# Single and paired substitutions in a helical minibinder against the toxin RelE

An aspartate stands out on the chosen face of the addiction module toxin RelE: an acidic side chain on a strand, with a lysine and an arginine on neighboring strand positions and leucines and a tyrosine nearby. RelE is the toxin half of a bacterial toxin–antitoxin pair. The binder is a 94-residue helical minibinder. Every structure and every effect on binding described here is computed from models, and none has been tested at the bench.

Target sequence: MAFRVEFSELAAEEFRKLDKPVRERIARKLQTVALNPSRYLTRLSSVEAFKLRVGNYRAIVDVAWEQKMIYVLSVGHRSTVYR

Starting binder sequence: SKKKLKKFKKVVKEFVKILKKLAKKLKKEKQAYKDIKKFIEILEKGARGGIEAMRELLRENLEAQRRLLQILDDTGNDEGINLYVMLHRLVFYQ

Predicted starting complex, target first:
Amino acid sequence: MAFRVEFSELAAEEFRKLDKPVRERIARKLQTVALNPSRYLTRLSSVEAFKLRVGNYRAIVDVAWEQKMIYVLSVGHRSTVYR
Amino acid sequence: SKKKLKKFKKVVKEFVKILKKLAKKLKKEKQAYKDIKKFIEILEKGARGGIEAMRELLRENLEAQRRLLQILDDTGNDEGINLYVMLHRLVFYQ
Repeated sequence: MAFRVEFSELAAEEFRKLDKPVRERIARKLQTVALNPSRYLTRLSSVEAFKLRVGNYRAIVDVAWEQKMIYVLSVGHRSTVYR
Repeated sequence: SKKKLKKFKKVVKEFVKILKKLAKKLKKEKQAYKDIKKFIEILEKGARGGIEAMRELLRENLEAQRRLLQILDDTGNDEGINLYVMLHRLVFYQ
């Protein structure tokens, strides 16, 4: 059963500002991940925080496994290394 | 509830600690330093006011959150990203 995807207020604002083709790519990736999150997500060093790469963009996501929810907390361009 | 508040204060304390360390490393990056210091102010104010106050402060400061997350991502500060996620979970979930 697919996990439900919910955007934070910040992530929703960021998502709306993206060009349509980029939005569509990110939405398709999230739908794919939501069908089987354990297959596609690799944990960071603590509680279930993940970075999901989509081309030149990344999404920061949190997974609530018991509620079968994926929370998208931020969507942004993968910028150059700071300095 | 008391357990959640205790965890919330611990997460905020650790987040402030990591951000102060990062600000030190980025002293010469004027805008990044300012952005980190702004978010530390938000965290400290929210910790004094509790979970509901933090929720409102975060909702009022979307751009501060966006800028901080960009800095954490750009510097590879995965600990900072994890603490942001833990804070968001404590403040907004359920």

The distinctive aspartate is target D62; its basic neighbors are K51 and R58. In the starting model, binder R89 forms a salt bridge with D62, binder D73 pairs with K51 and R58, and binder V85, Y84 and H88 lie against target L73. Binder L62 and R66 face the target helix that carries E9, L10 and E14. Each mutant below is compared with the parent sequence, meaning the best design so far.

## R48A

R48 sits on helix 2 of the binder and has no lasting contact with the target. The substitution removes a long, positively charged side chain. The interaction between the target and the R48A variant is predicted to be unaffected, and the parent sequence stays as it was. A48 touches nothing on the target either, which fits a position outside the interface. Elsewhere in the model, binder D78 trades its salt bridge with target K51 for contact with target L44.

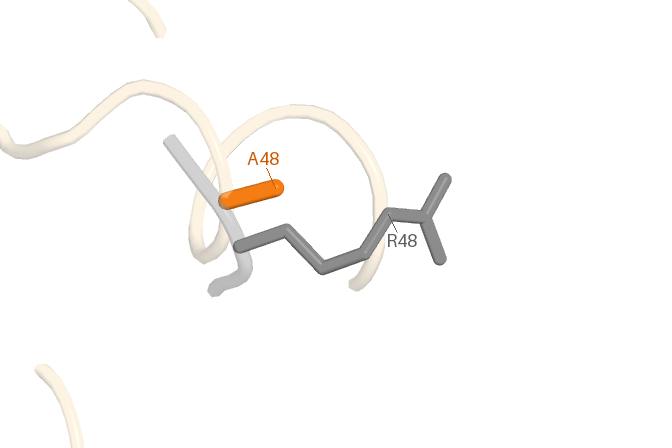
Close-up of binder R48A, with the old side chain in gray and the new one in orange; target residues would be blue, but none is close enough to be drawn. Throughout, dashed lines are the polar contacts of just the one model drawn; the text follows the consensus of the predictions, so the two can differ.

## H88V

H88, on helix 5 of the binder, rests against target L73. Valine is smaller and purely hydrophobic. For the H88V variant, the predicted strength of binding persists, and the parent sequence is kept. V88 still lies against L73, so the likely reason is that a nonpolar side chain serves this leucine about as well as histidine does. Binder Y84 loses its own contact with L73 in this model, with no clear cost.

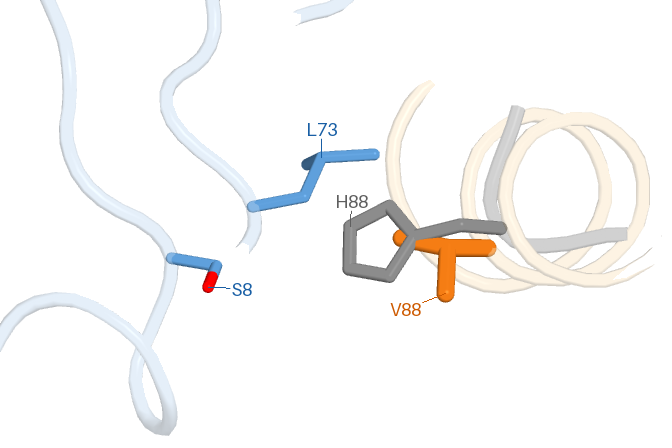
Close-up of binder H88V with target residues S8 and L73.

## L62V

L62, on helix 4 of the binder, lies against target E9 and L10. Valine keeps the hydrophobic character but is shorter. As a variant of the parent sequence, L62V is predicted to be a weaker binder of the target, and it is not carried forward. V62 still meets L10 but no longer reaches E9, and the hydrogen bond from the side chain of binder Q70 to the backbone of target H77 disappears. The smaller side chain probably fills this spot less well.

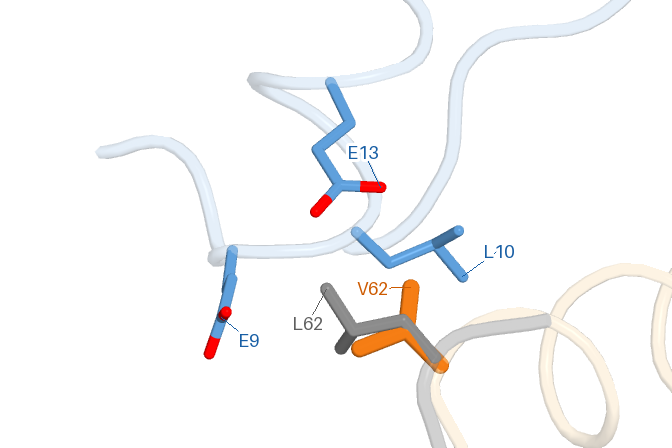
Close-up of binder L62V with target residues E9, L10 and E13.

## A32H + H88Y

This mutant joins two distant positions. A32, on helix 2, touches target Y82; H88, on helix 5, touches target L73. Both substitutions bring in larger, ring-bearing side chains. A32H + H88Y was evaluated for its effect on binding to the target, and the computed call is neutral; the parent sequence stands. H32 loses contact with Y82, while Y88 keeps L73 and adds target S8. Binder D73 no longer lies against target R58, and the D78 salt bridge with K51 is gone. The pair was modeled together, so opposing effects could be hidden.

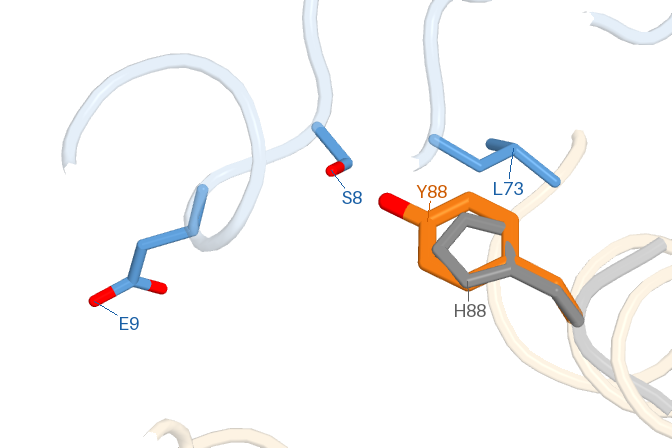
Close-up of binder H88Y with target residues S8, E9 and L73.

## E29Y + Q70P

E29, in a binder loop, lies against target Y82. Q70, on helix 4, uses its side chain to hydrogen-bond to the backbone of target H77. The interaction between the target and the E29Y + Q70P variant is predicted to suffer, and the parent sequence is retained. Y29 touches Y82 and also R83, but P70 only grazes target R58 and S79. Proline's side chain cannot form the hydrogen bond that glutamine made, which may explain the loss, though this mutant alone cannot assign it to either substitution.

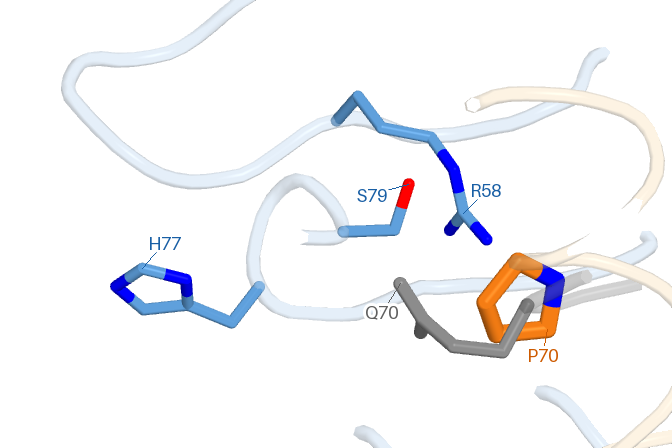
Close-up of binder Q70P with target residues R58, H77 and S79.

## R66L

R66, on helix 4 of the binder, lies alongside target E14. Leucine is similar in reach but carries no charge. For the R66L variant, the predicted strength of binding shrinks, and the parent sequence is unchanged. L66 still touches E14, yet a neutral, oily side chain is probably a poorer partner for an acidic one. The model also loses the Q70 hydrogen bond to H77 and the contact between binder T75 and target Y82. A new salt bridge between binder R59 and target E9, and a new contact between binder I71 and Y82, do not make up for this.

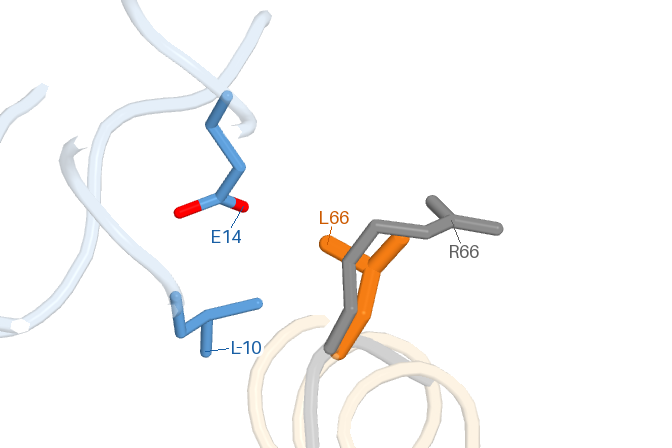
Close-up of binder R66L with target residues L10 and E14.

## E29L

Here the loop residue E29, which lies against target Y82, is replaced on its own by a hydrophobic side chain. As a variant of the parent sequence, E29L is predicted to be an equally effective binder of the target, so the parent sequence remains. L29 makes no lasting contact, and binder D74 and T75 also come away from Y82. Losing all three without a predicted penalty suggests that contacts with this tyrosine contribute little.

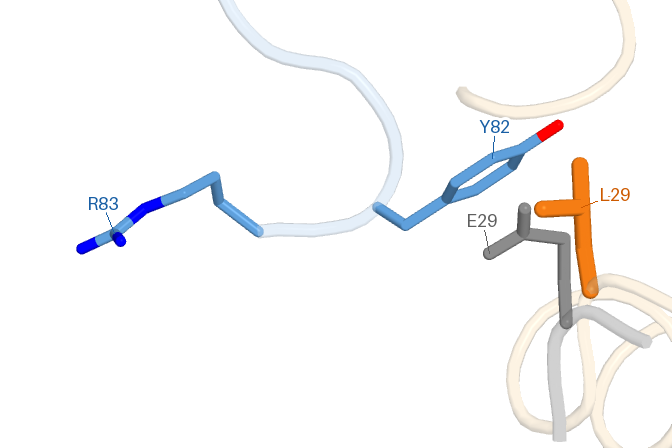
Close-up of binder E29L with target residues Y82 and R83.

## L58M + G76K

Neither position touches the target in the parent sequence: L58 is on helix 3 of the binder, and G76 is in a loop. The first substitution swaps one hydrophobic side chain for another, and the second adds a positive charge. L58M + G76K was evaluated for its effect on binding to the target, and the computed call is favorable. Both substitutions enter the parent sequence. M58 remains out of contact, and K76 only brushes target R83, a residue of like charge. The contacts do not explain the gain, nor can it be assigned to either substitution.

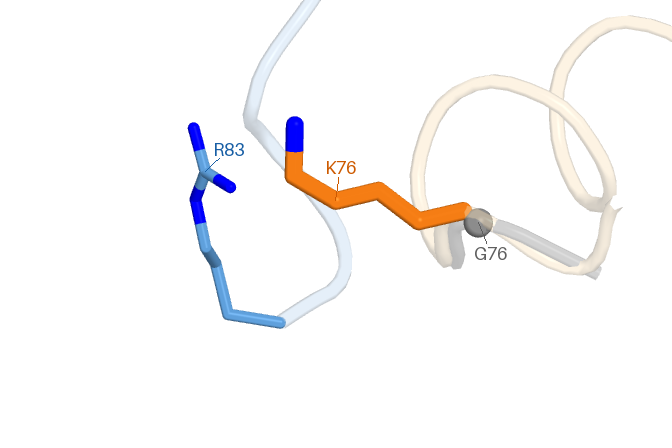
Close-up of binder G76K with target residue R83.

## N82G

N82, on helix 5 of the binder, lies against target V47, and its side chain hydrogen-bonds to the backbone of target E48 and A49. Glycine removes that side chain entirely. The interaction between the target and the N82G variant is predicted to benefit, and G82 joins the parent sequence. G82 barely meets V47 and A49, and a hydrogen bond between binder Y93 and target D62 is lost. In exchange, binder D78 and I81 reach target L44, and binder L69 reaches target I60. A plausible reason is that the smaller residue lets its neighbors settle closer to the target.

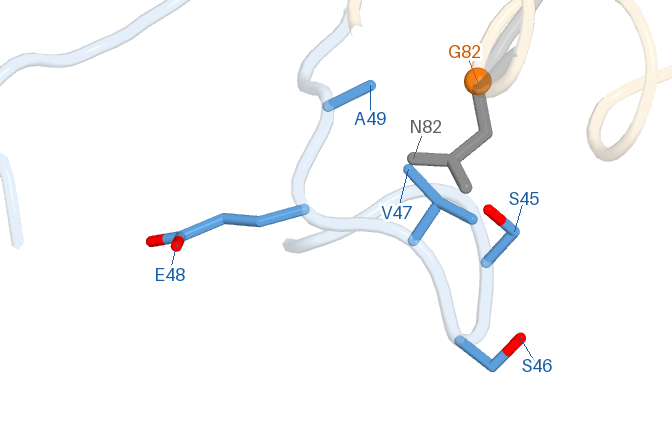
Close-up of binder N82G with target residues S45, S46, V47, E48 and A49.

## K37L

K37, on helix 2 of the binder, makes no lasting contact with the target. The substitution exchanges a charged side chain for a hydrophobic one. For the K37L variant, the predicted strength of binding persists, and the parent sequence is kept. L37 is equally out of touch with the target, which is consistent with a position away from the interface.

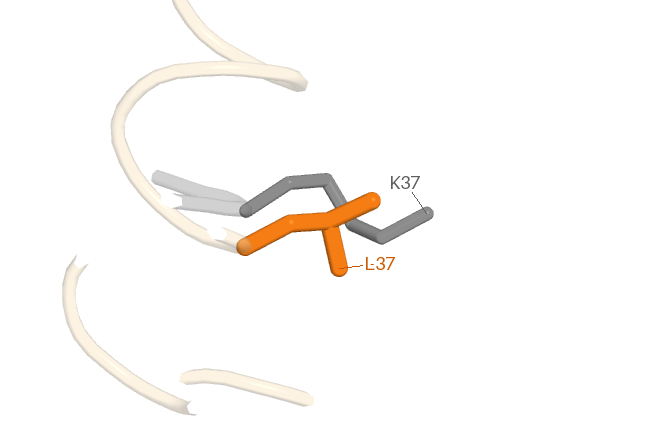
Close-up of binder K37L, with no target residue close enough to be drawn.

## Y93R

Y93, in a loop near the end of the binder, lies against target Y71. Arginine replaces the aromatic ring with a long, positively charged side chain. As a variant of the parent sequence, Y93R is predicted to be a stronger binder of the target, and R93 is carried forward. R93 keeps the contact with Y71 and adds a salt bridge with D62. That pairing of opposite charges is the likely source of the gain, which comes despite binder T75 losing contact with target Y82.

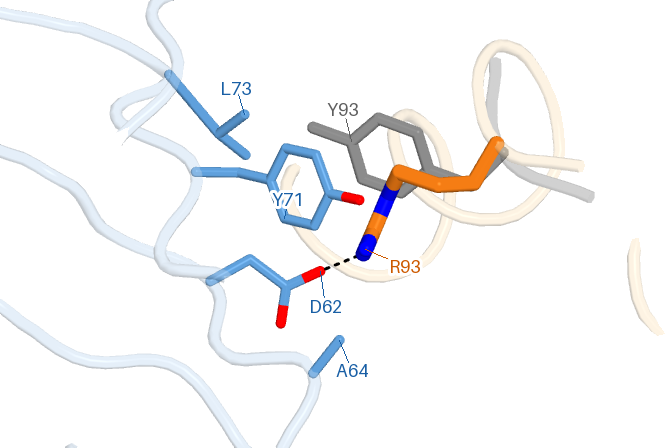
Close-up of binder Y93R with target residues D62, A64, Y71 and L73.

## E79V + V85Y

Both positions are on helix 5 of the binder. E79 just grazes target S45 and V47, while V85 lies against target A49, D62 and L73. One substitution removes a charge; the other puts a bulky aromatic ring in place of a small side chain. E79V + V85Y was evaluated for its effect on binding to the target, and the computed call is strongly unfavorable. The parent sequence stays. The model does not settle on a reliable placement, so no new contacts can be read. Crowding by Y85 is one possible cause, but the two substitutions are not separated.

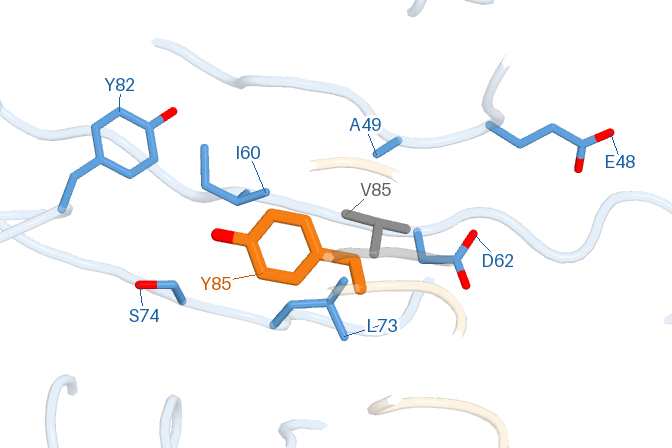
Close-up of binder V85Y with target residues E48, A49, I60, D62, L73, S74 and Y82.

## D73P

D73, on helix 4 of the binder, forms salt bridges with target K51 and R58. Proline carries no charge. The interaction between the target and the D73P variant is predicted to suffer, and the parent sequence is retained. P73 only skims target V81, while binder E29 and A32 regain contact with target Y82. Losing the negative charge opposite two basic residues is the probable reason, although proline may also disturb the helix.

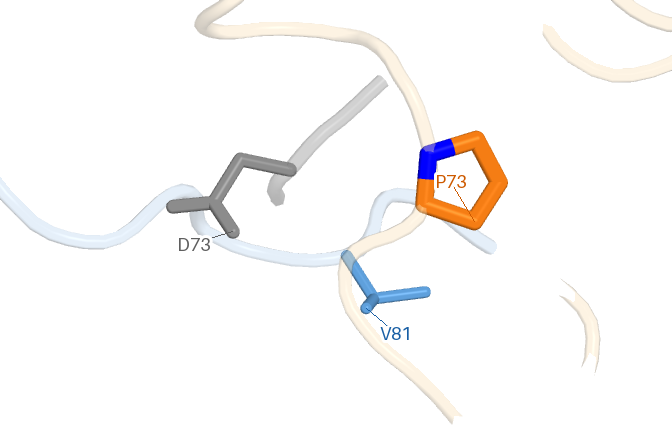
Close-up of binder D73P, with the old binder laid onto the new pose and target residue V81 drawn.

## G82L

This mutant returns to position 82 on helix 5, where G82 lightly touches target S45, V47 and A49. Leucine adds a sizable hydrophobic side chain. For the G82L variant, the predicted strength of binding shrinks, and G82 is kept. L82 lies against target F50, and binder I81 meets K51. However, D78 and I81 both lose L44, and R89 loses its side-chain hydrogen bond to the backbone of target E48. The added bulk probably displaces these neighbors.

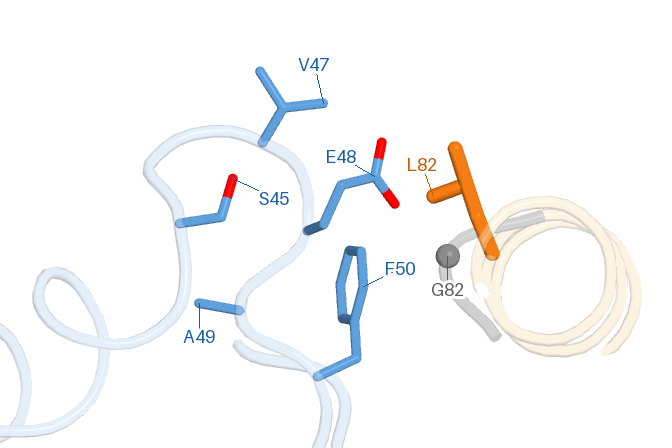
Close-up of binder G82L with target residues S45, V47, E48, A49 and F50.

## D74N

D74, on helix 4 of the binder, lies against target S79. Asparagine is nearly the same size but uncharged. As a variant of the parent sequence, D74N is predicted to be an equally effective binder of the target, so nothing changes in the parent. N74 keeps S79, adds contact with Y82 and hydrogen-bonds through its side chain to the backbone of target T80. Why these extra contacts bring no predicted gain is not evident from the model.

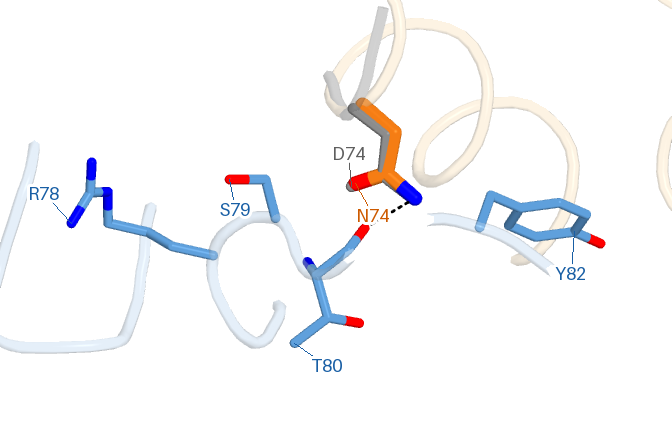
Close-up of binder D74N with target residues R78, S79, T80 and Y82.

## L5K + A32I

L5, on helix 1 of the binder, and A32, on helix 2, both lack lasting target contact in the current parent sequence. The first substitution introduces a charge, and the second a larger hydrophobic side chain. L5K + A32I was evaluated for its effect on binding to the target, and the computed call is neutral. The parent sequence is unchanged. K5 and I32 also remain out of contact, in keeping with the flat result.

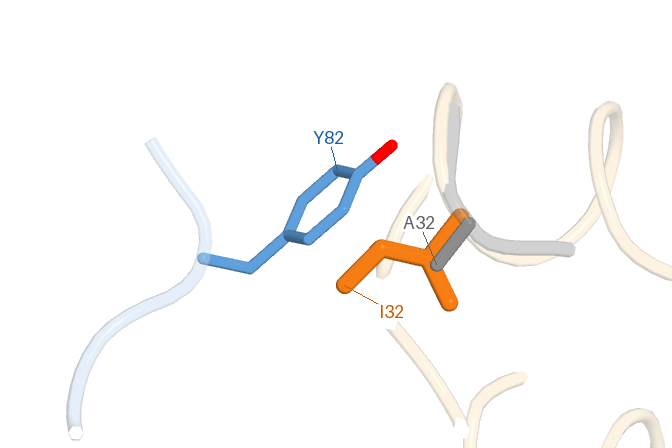
Close-up of binder A32I with target residue Y82.

## The resulting design

The best design carries L58M, G76K, N82G and Y93R, and is predicted to bind far better than the starting binder.

Final binder sequence: SKKKLKKFKKVVKEFVKILKKLAKKLKKEKQAYKDIKKFIEILEKGARGGIEAMRELMRENLEAQRRLLQILDDTKNDEGIGLYVMLHRLVFRQ

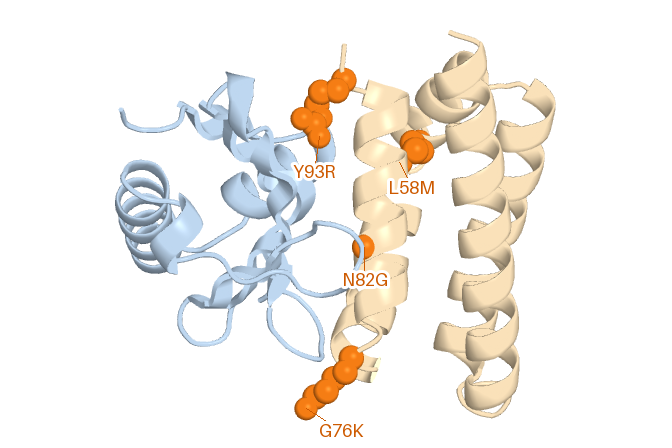
The whole final complex, with the target in pale blue, the binder in pale orange and the side chains that differ from the start as orange spheres.

## What this target wants from a binder

The predictions favor a binder that matches charge on the strands and keeps well-sized hydrophobic side chains around them. Target D62 calls for positive charge: R93 and R89 both pair with it in the final model. Target K51 and R58 call for a negative side chain, supplied by D73, and proline there is disfavored. At position 66, facing E14, arginine is preferred to leucine.

Position 62 favors leucine over the shorter valine against L10. Position 70 favors a side chain able to hydrogen-bond to the backbone of H77; that bond is missing from the L62V, E29Y + Q70P and R66L models, all predicted to be weaker. Position 88 is forgiving: histidine and valine perform alike against L73, and tyrosine is tolerated alongside A32H.

Position 82 favors glycine, with both asparagine and leucine predicted to be worse. Bulk at position 85 is best avoided, with the caution that V85Y was only modeled together with E79V. Contacts with Y82 appear to be optional, and the benefit of L58M + G76K remains unexplained.